# An antibody Fv against a Mesorhizobium TonB C-terminal domain-containing protein

Target sequence: MRAVVVLGLIICAGTARASELEVLLSEKIGGCLVIPVDIATPFKVTFEVTLDKADKAQTVAVVAYEPLSESMAKAAPILAHGVKRCWPQGIKTNPVRFTFSMDE

Starting Fv sequences: VH: EVQLQQSGPELVKPGASVKISCKASGYTSTYATINWVKQSHGKSLEWIGDIGTRSGSTSYNQKFKARATLTVDKSSSTAYMELRSLTSEDSAVYYCVKVGFPREPDYNNDVWGTGTTVTVSS VL: DIVMTQSPASLAVSLGQRATISCRASKSDDDDGYDYLHWYQQKPGQPPKLLIYLASNLQSGVPVRFSGSGSGTDFTLNIHPVEEEDVATYYCQHHSPDGWTFGSGTKLEIK

The two are predicted to dock like this:
């Protein structure tokens, strides 16, 4: 079993390196996010997260998803809400773009 | 099956520190968090904080932040929780809880450690 | 900070009857989606065991006589029919970016 967080774009102002942020998000999002049972694997969803002044997730936008299916179109916004609720403490990078994938 | 074995009971004096270990064994995902939870006798459970097992990144409950330190030893798959400046209010059972990566029938299933009883007495 | 208030603190139920346990959040976390509220069972001398996740979803291996409902600030765990093995303390737990918050617990006994 594997989920991978891949950062697509990091805006200069963050203190963490890209690989460190990927590991942190994989741990914290992967440990919190609940995946609807009716989503078939493999899938990927790319999110862009903006932070408010208190470094809490303010917006989570769905940038892209795979496969391009009706089920993923419905699931991606649900997963984005989960990302917002699961957003960890201590991230200063703003915005953050990353891909959450489930390979199996 | 992932199992979390915690260190044995601690009897300590007020003002001292305690460091509890939590060793993971069995199959484990590449990415996980270890959470720490306090359960006082006759009281509810309190979350102390968490740590990412690969990143070492920590989050703390503000109530504990000044006195608690979470660490991991990646090579031994062991997480640690140190609690300083102990008082009688810190007498409790402390659990580590592994929250892992989603995927498969049991991905939402937390793994709870065996518990470590800490007794603070003069 | 969200406070989770459970009621009742203890409850005695005859075998085969319904046990109803309530959990109330001091404020709604947000309108965006799933309620990140979970129910745990703890038997004496054991760590807590997850029963229900996201308010209403049954964890694998948990009997269907357990069910969860509710949203926003008010959540309920139902056990019907109650069996002897259900003697335990039950906790609700809310998960947010600020961490985990547990209810005070409800002790279930058999009359």
């Amino acid at each position: 079993m594997r989920a991978v967080v891949v950062l697509g774009l990091i805006i200069c102002a963050g203190t963490a390196r890209a690989s460190e942020l990927e590991v942190l998000l994989s741990e914290k999002i992967g440990g919190c996010l609940v995946i609807p049972v009716d989503i078939a694997t493999p899938f990927k969803v790319t999110f862009e997260v903006t932070l408010d002044k208190a470094d809490k997730a303010q917006t989570v936008a769905v940038v892209a998803y795979e496969p391009l299916s009706e089920s993923m179109a419905k699931a991606a916004p649900i997963l984005a809400h989960g990302v917002k609720r699961c957003w960890p403490q201590g991230i200063k990078t703003n915005p953050v773009r990353f891909t959450f994938s489930m390979d199996e | 099956e992932v199992q979390l074995q915690q260190s044995g009971p601690e009897l300590v004096k007020p003002g001292a520190s305690v460091k509890i270990s939590c060793k993971a064994s069995g199959y484990t995902s590449t990415y996980a968090t270890i959470n720490w939870v306090k359960q006082s006798h006759g009281k509810s459970l309190e979350w102390i904080g968490d740590i990412g097992t690969r990143s070492g990144s920590t989050s703390y409950n503000q109530k504990f932040k000044a006195r608690a330190t979470l660490t991991v030893d990646k090579s031994s798959s062991t997480a640690y929780m140190e609690l300083r400046s102990l008082t009688s209010e810190d007498s409790a059972v402390y659990y580590c809880v592994k929250v892992g990566f989603p995927r498969e029938p049991d991905y939402n299933n937390d793994v709870w450690g065996t518990g470590t009883t800490v007794t603070v007495s003069s | 900070d969200i406070v989770m208030t459970q009621s009742p603190a203890s409850l005695a139920v005859s075998l085969g009857q319904r046990a109803t346990i309530s959990c109330r959040a001091s404020k709604s976390d947000d309108d965006d989606g799933y309620d990140y509220l979970h129910w745990y069972q703890q038997k004496p001398g054991q760590p807590p065991k997850l029963l229900i996740y996201l308010a209403s979803n049954l964890q694998s291996g948990v009997p269907v006589r357990f069910s969860g409902s509710g949203s926003g600030t008010d959540f309920t765990l139902n056990i019907h029919p109650v069996e002897e093995e259900d003697v335990a303390t039950y906790y609700c737990q809310h998960h947010s970016p600020d961490g985990w918050t547990f209810g005070s617990g409800t002790k279930l006994e058999i009359k």

The target is a TonB C-terminal domain-containing protein from Mesorhizobium. The site includes a helical stretch from V23 to C32, the loop that follows it, and a second helical region bearing H81, R85 and C86. In the starting design, heavy CDR1 and CDR2 meet the oppositely charged target pair E27 and K28, heavy CDR3 reaches target G30, G31 and I35, and the light chain gathers around target C32, V34 and R85.

Residues are numbered sequentially along each chain, not by an antibody convention. Each variant is made from the best design so far, called the baseline, and is compared with it. All structures and binding outcomes are computed predictions, not measurements.

## Light CDR3 and CDR1 near target R85

Light P97→I is predicted to be tolerated, with no clear gain. The CDR3 proline rests against target R85, whereas isoleucine touches target K56 instead. Exchanging one contact for another appears to make little difference, and the starting design remains the baseline.

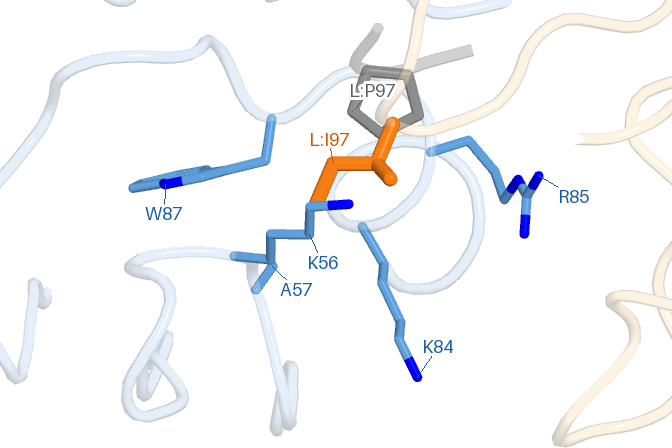
Light P97→I, with the old side chain in gray, the new one in orange, and target K56, A57, K84, R85 and W87 in blue. In every panel, a dashed line is a polar contact in that particular model; some don't hold up in repeat predictions, and the text doesn't count them.

Light P97→A is favored by the calculation and becomes the baseline. Where proline only leans on target R85, alanine forms a backbone-to-backbone hydrogen bond with it. Replacing proline frees an amide NH and loosens the main chain, but isoleucine does the same without making this bond. The small size of alanine therefore probably helps the two backbones approach.

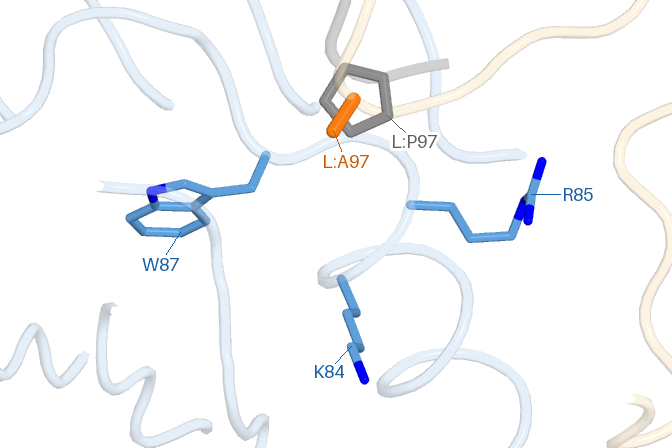
Light P97→A beside target K84, R85 and W87.

Light G33→F leaves predicted binding unchanged. Neither residue makes a lasting contact with the target from this CDR1 position, although nearby light Y36 gains one with target L33. The added ring seems to find no surface to cover, and glycine is kept.

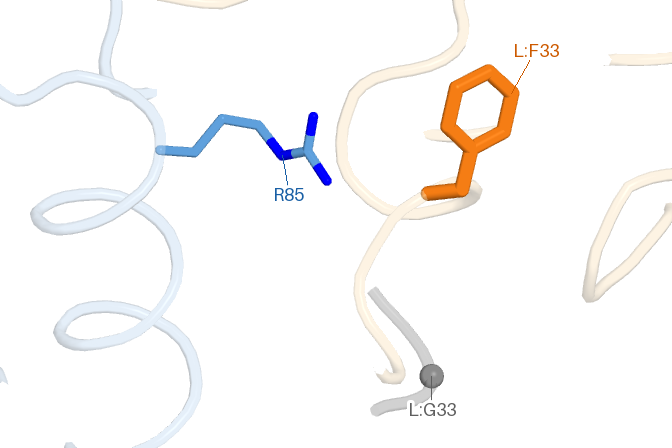
Light G33→F with target R85, the old binder superimposed on the new pose.

## Heavy CDR3 and the two CDR1 loops

Heavy F101→L is predicted to be tolerated. The CDR3 phenylalanine touches target A3, V4, V5, S26, G30 and F100, while leucine keeps G30 and F100 and adds M102. Heavy Y107 and N108 gain contacts along the target loop, but heavy T33 leaves target E27 and K28, and light D98 loses its salt bridge to target K56. These changes may roughly cancel, and the baseline stands.

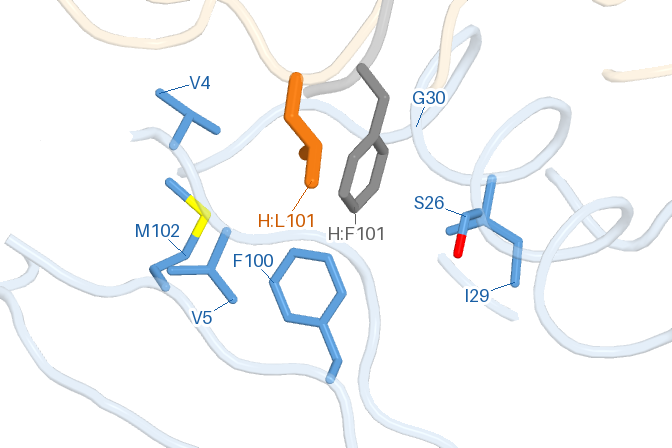
Heavy F101→L among target V4, V5, S26, G30, F100 and M102.

With light Y36→L, predicted binding is unchanged and the substitution is not retained. The CDR1 tyrosine lies against target C32, V34, G82 and R85 and hydrogen-bonds to the V34 backbone, whereas leucine reaches only R85. Neighboring residues may compensate: light Y34 takes over the bond to the V34 backbone while giving up its own to target H81, and light D29 gains a hydrogen bond to target R85 as light H94 loses one.

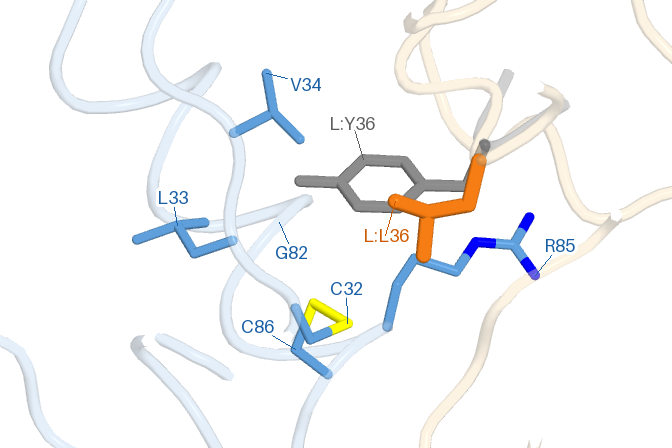
Light Y36→L with target C32, V34, G82 and R85.

Heavy T33→R is predicted to be severely damaging and is discarded. The CDR1 threonine sits against both target E27 and K28. Arginine forms a salt bridge with E27 but also brings its positive charge close to K28. The backbone hydrogen bonds linking heavy T53 and S57 to this target pair disappear, suggesting that bulk and repulsion together unsettle the adjacent CDR2.

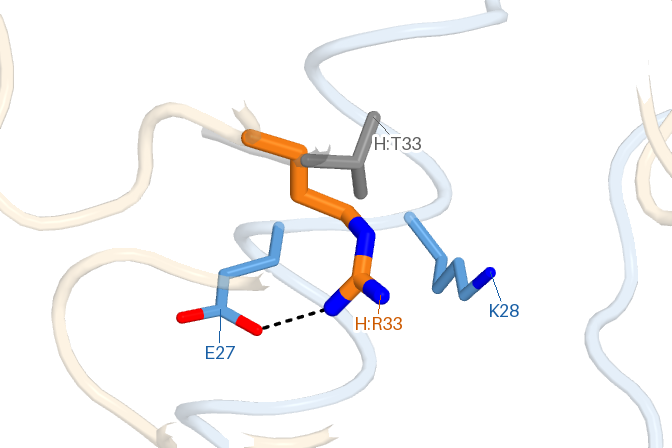
Heavy T33→R beside target E27 and K28.

Light Y34→E is predicted to be tolerated. Tyrosine touches target I78 and H81 and makes a backbone hydrogen bond to H81. Glutamate preserves that bond and the I78 contact, while light D31 adds a hydrogen bond to H81. The aromatic ring thus seems dispensable in this setting, but replacing it offers no advantage and tyrosine stays.

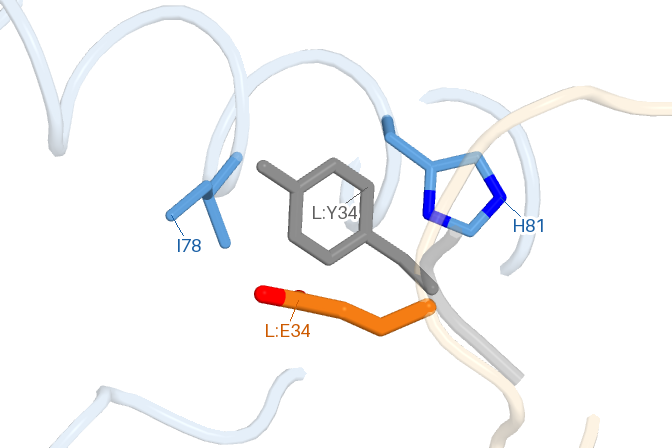
Light Y34→E next to target I78 and H81.

## The light chain around target C32, V34 and R85

Light Y36→W is disfavored by the calculation and is not kept. Tryptophan covers the same target residues as tyrosine and adds C86, yet it loses the hydrogen bond to the target V34 backbone. Unlike in the leucine variant, light Y34 supplies no replacement, and its own bond to target H81 is also lost. Wider coverage apparently does not make up for the missing polar interactions.

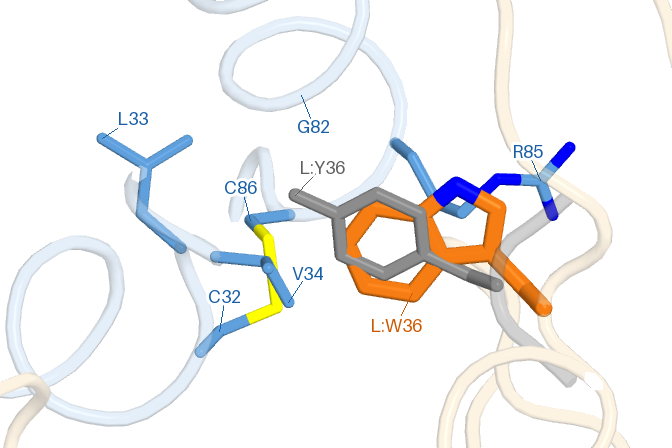
Light Y36→W with target C32, V34, G82, R85 and C86.

Predicted binding is unchanged by light H94→N. Histidine and asparagine each hydrogen-bond to target R85 from this CDR3 position, so either polar residue appears able to fill the role. The baseline keeps histidine.

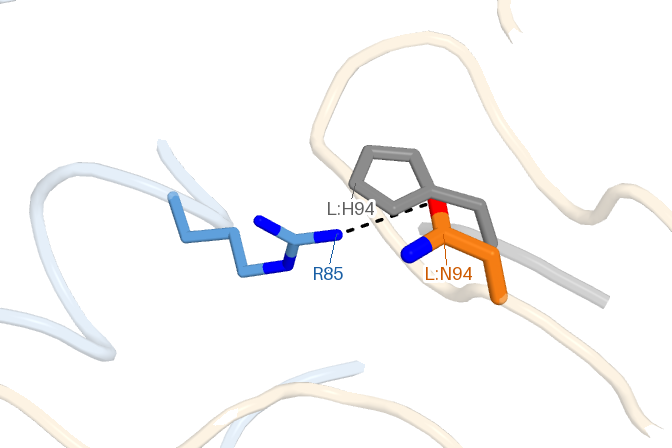
Light H94→N beside target R85.

The light H95→W variant is expected to be a weaker binder and is set aside. Tryptophan retains the histidine's contact with target C32 and its backbone hydrogen bond to target R85, and it extends to target V34. However, light Y36 loses both its C32 contact and its bond to the V34 backbone, and light Y34 loses its bond to target H81. The larger ring probably gains ground by crowding light CDR1.

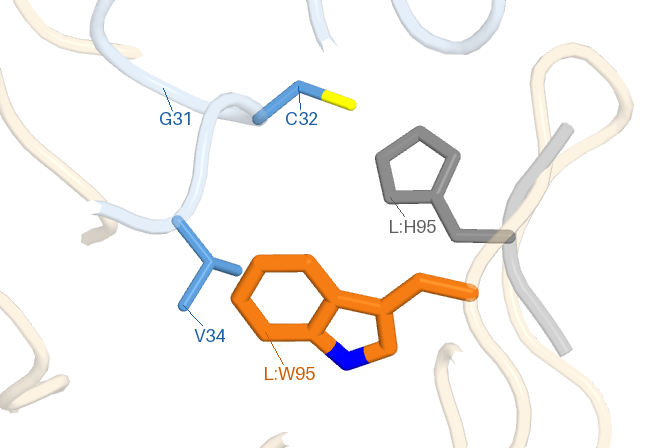
Light H95→W with target G31, C32 and V34.

Light Y36→E reduces predicted binding, so tyrosine remains. Of the tyrosine's partners, glutamate keeps only target R85, and it forms no salt bridge there. Leucine has the same limited reach yet is tolerated, so reach alone is not the explanation. As with tryptophan, the bond to the target V34 backbone goes unreplaced, and a carboxylate may also be poorly suited to the nonpolar target C32 and V34.

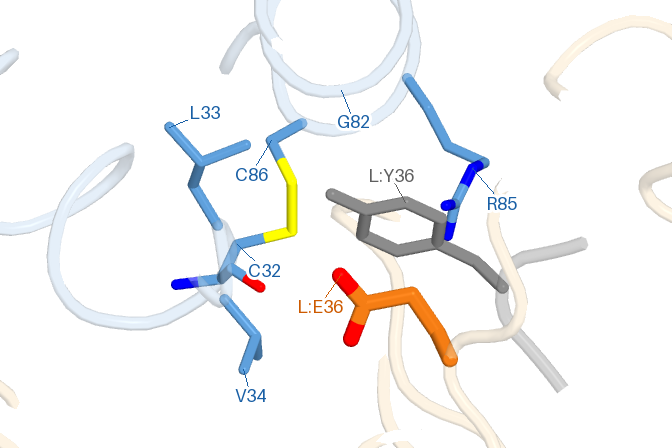
Light Y36→E with target C32, V34, G82 and R85.

## Heavy CDR3 and CDR1

Heavy R103→V is predicted to be damaging and is dropped. This CDR3 arginine touches target T41 and M102 in the starting design, but it has no persistent target contact in the current baseline, and valine makes none either. Light H95 loses its backbone hydrogen bond to target R85, but the contacts at the substituted position do not explain the result.

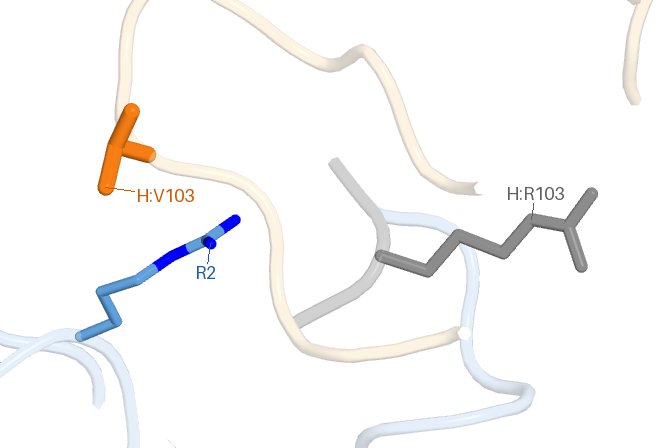
Heavy R103→V with target R2, the old binder superimposed on the new pose.

The calculation disfavors heavy T33→E, and threonine is kept. Glutamate forms a salt bridge with target K28 but gives up the contact with target E27, and light H95 again loses its bond to target R85. Arginine and glutamate each find a partner here and each fare worse, which suggests that a small, neutral residue better suits a spot facing two opposite charges.

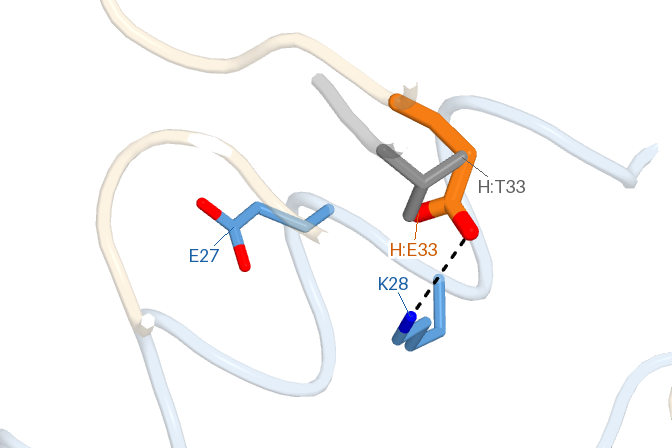
Heavy T33→E beside target E27 and K28.

Heavy P102→R is predicted to be advantageous and joins light A97 in the baseline. The CDR3 proline touches only target A3. Arginine hydrogen-bonds to the backbone of target G31, C32 and L33, lies against V34, and pairs its own backbone with that of I35. Its guanidinium group plausibly satisfies carbonyls exposed where the target helix ends, while removing proline may free the main chain for pairing.

The pose also shifts. Heavy F101 trades target G30 for L33, heavy S59 gains a hydrogen bond to target K28, and light Y34 loses its contact with target I78 and its bond to H81. Part of the gain may come from this wider rearrangement.

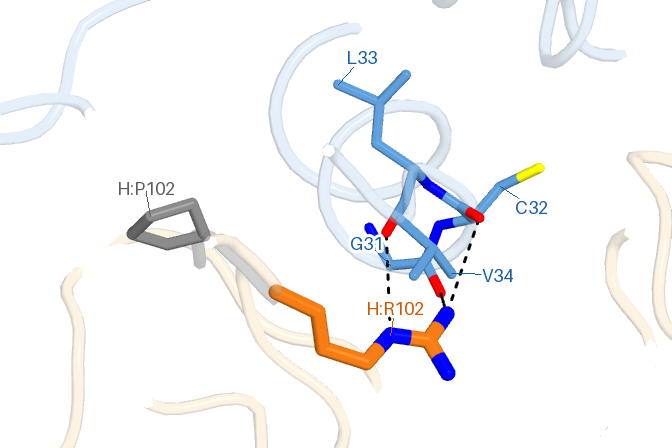
Heavy P102→R with target G31, C32, L33 and V34, the old binder superimposed on the new pose.

Heavy S29→F is expected to give a weaker binder than the new baseline and is not carried forward. Neither residue holds a stable contact with the target, but nearby heavy Y31 loses its hold on target V23, S26 and E27. The bulky ring may reshape CDR1, at a cost that gains elsewhere, such as heavy R54 reaching target V23, do not repay.

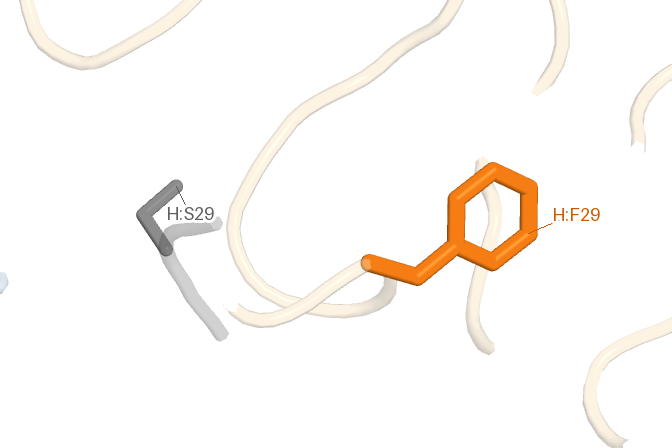
Heavy S29→F, with the old binder superimposed on the new pose and no target residue near enough to be drawn.

## The two CDR3 loops

Heavy E104→M leaves predicted binding unchanged, and glutamate stays. Glutamate pairs its backbone with target I35 and V37 and lies along P36, V37 and D38. Methionine keeps the I35 bond and touches target V34 and V37, while heavy F101 withdraws from target L33, F43 and L79. New contacts, including heavy P105 with target V37 and heavy R103 with target M102, may offset the losses.

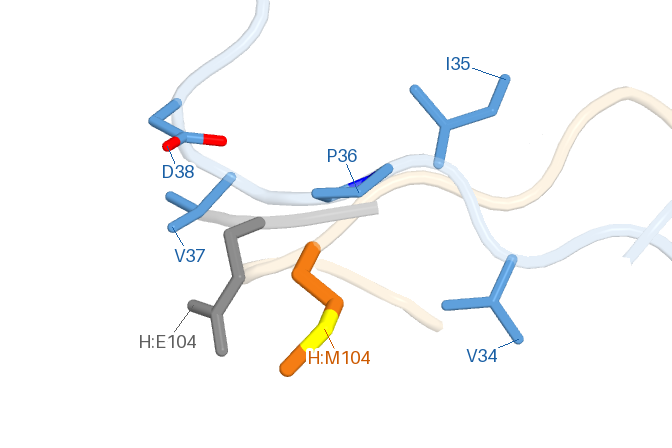
Heavy E104→M along target V34, I35, P36, V37 and D38.

Light S96→G is disfavored by the calculation, so serine is retained. Serine only grazes target C32 and glycine only grazes target R85, so direct contacts explain little. Across the interface, heavy F101 loses target L33, F43 and L79, but the tolerated heavy E104→M variant shares those losses. Added flexibility in light CDR3 is one possible cause.

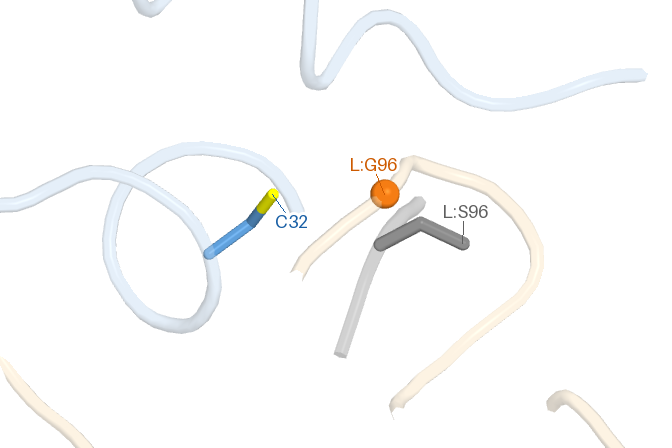
Light S96→G near target C32.

Heavy F101→I is predicted to be tolerated and does not replace the baseline. Phenylalanine now sits among the nonpolar target residues L33, I35, F43, L79, F100 and M102. Isoleucine keeps I35, F100 and M102 and adds G30, while heavy E104 loses its backbone bond to target V37. Together with the leucine result in the earlier pose, this suggests that a sizable hydrophobic side chain suffices without being aromatic.

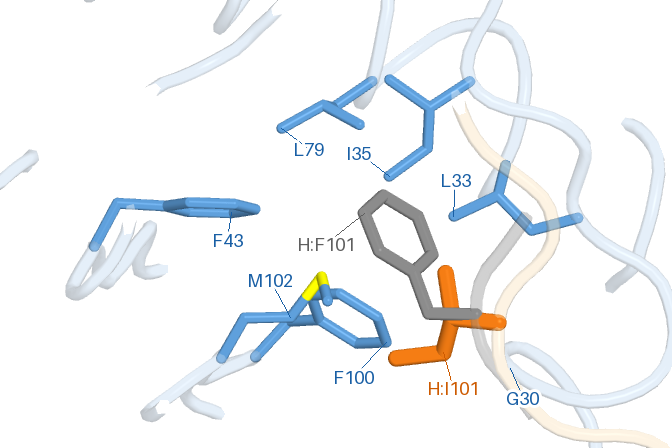
Heavy F101→I among target G30, L33, I35, F43, L79, F100 and M102.

## The interface as a whole

The best design carries light P97→A and heavy P102→R. Its predicted binding is greatly improved over the starting design, and its interface is modelled with confidence.

Final Fv sequences: VH: EVQLQQSGPELVKPGASVKISCKASGYTSTYATINWVKQSHGKSLEWIGDIGTRSGSTSYNQKFKARATLTVDKSSSTAYMELRSLTSEDSAVYYCVKVGFRREPDYNNDVWGTGTTVTVSS VL: DIVMTQSPASLAVSLGQRATISCRASKSDDDDGYDYLHWYQQKPGQPPKLLIYLASNLQSGVPVRFSGSGSGTDFTLNIHPVEEEDVATYYCQHHSADGWTFGSGTKLEIK

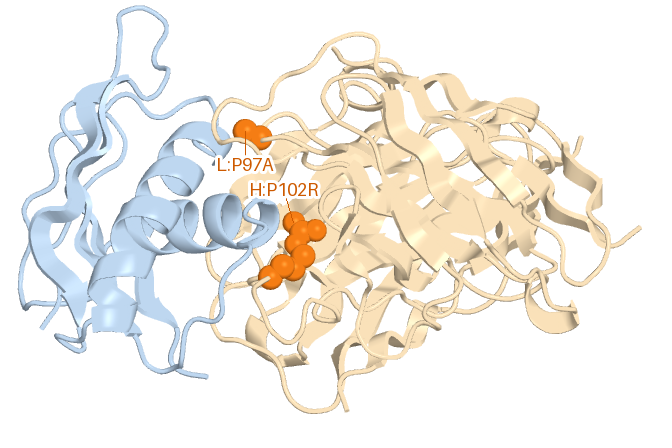
The final complex, with the target in pale blue, the binder in pale orange, and the side chains that differ from the start as orange spheres.

The predictions favor a binder that engages this target's exposed backbone. In heavy CDR3, an arginine at 102 bonds to the main chain of target G31 to L33, the backbones of heavy R102 and E104 pair with the following loop, and a hydrophobic residue at heavy 101 covers the patch around target F100 and M102. Alanine is preferred at light 97, although in the final pose it rests against target C86 and no longer shows the bond to R85.

At target E27 and K28, the predictions favor the small, neutral threonine at heavy 33, alongside the CDR2 hydrogen bonds, the salt bridge from heavy D50 to K28, and heavy Y31 lying along the helix. Around target C32, V34 and R85, they accept tyrosine or leucine at light 36 and prefer histidine to tryptophan at light 95, with light D29 supplying a countercharge to R85.

The calculation disfavors either charge at heavy 33, glutamate or tryptophan at light 36, and bulk that appears to displace a neighbor's contacts. Positions with little direct contact also need care, since phenylalanine at heavy 29, valine at heavy 103 and glycine at light 96 each reduce predicted binding.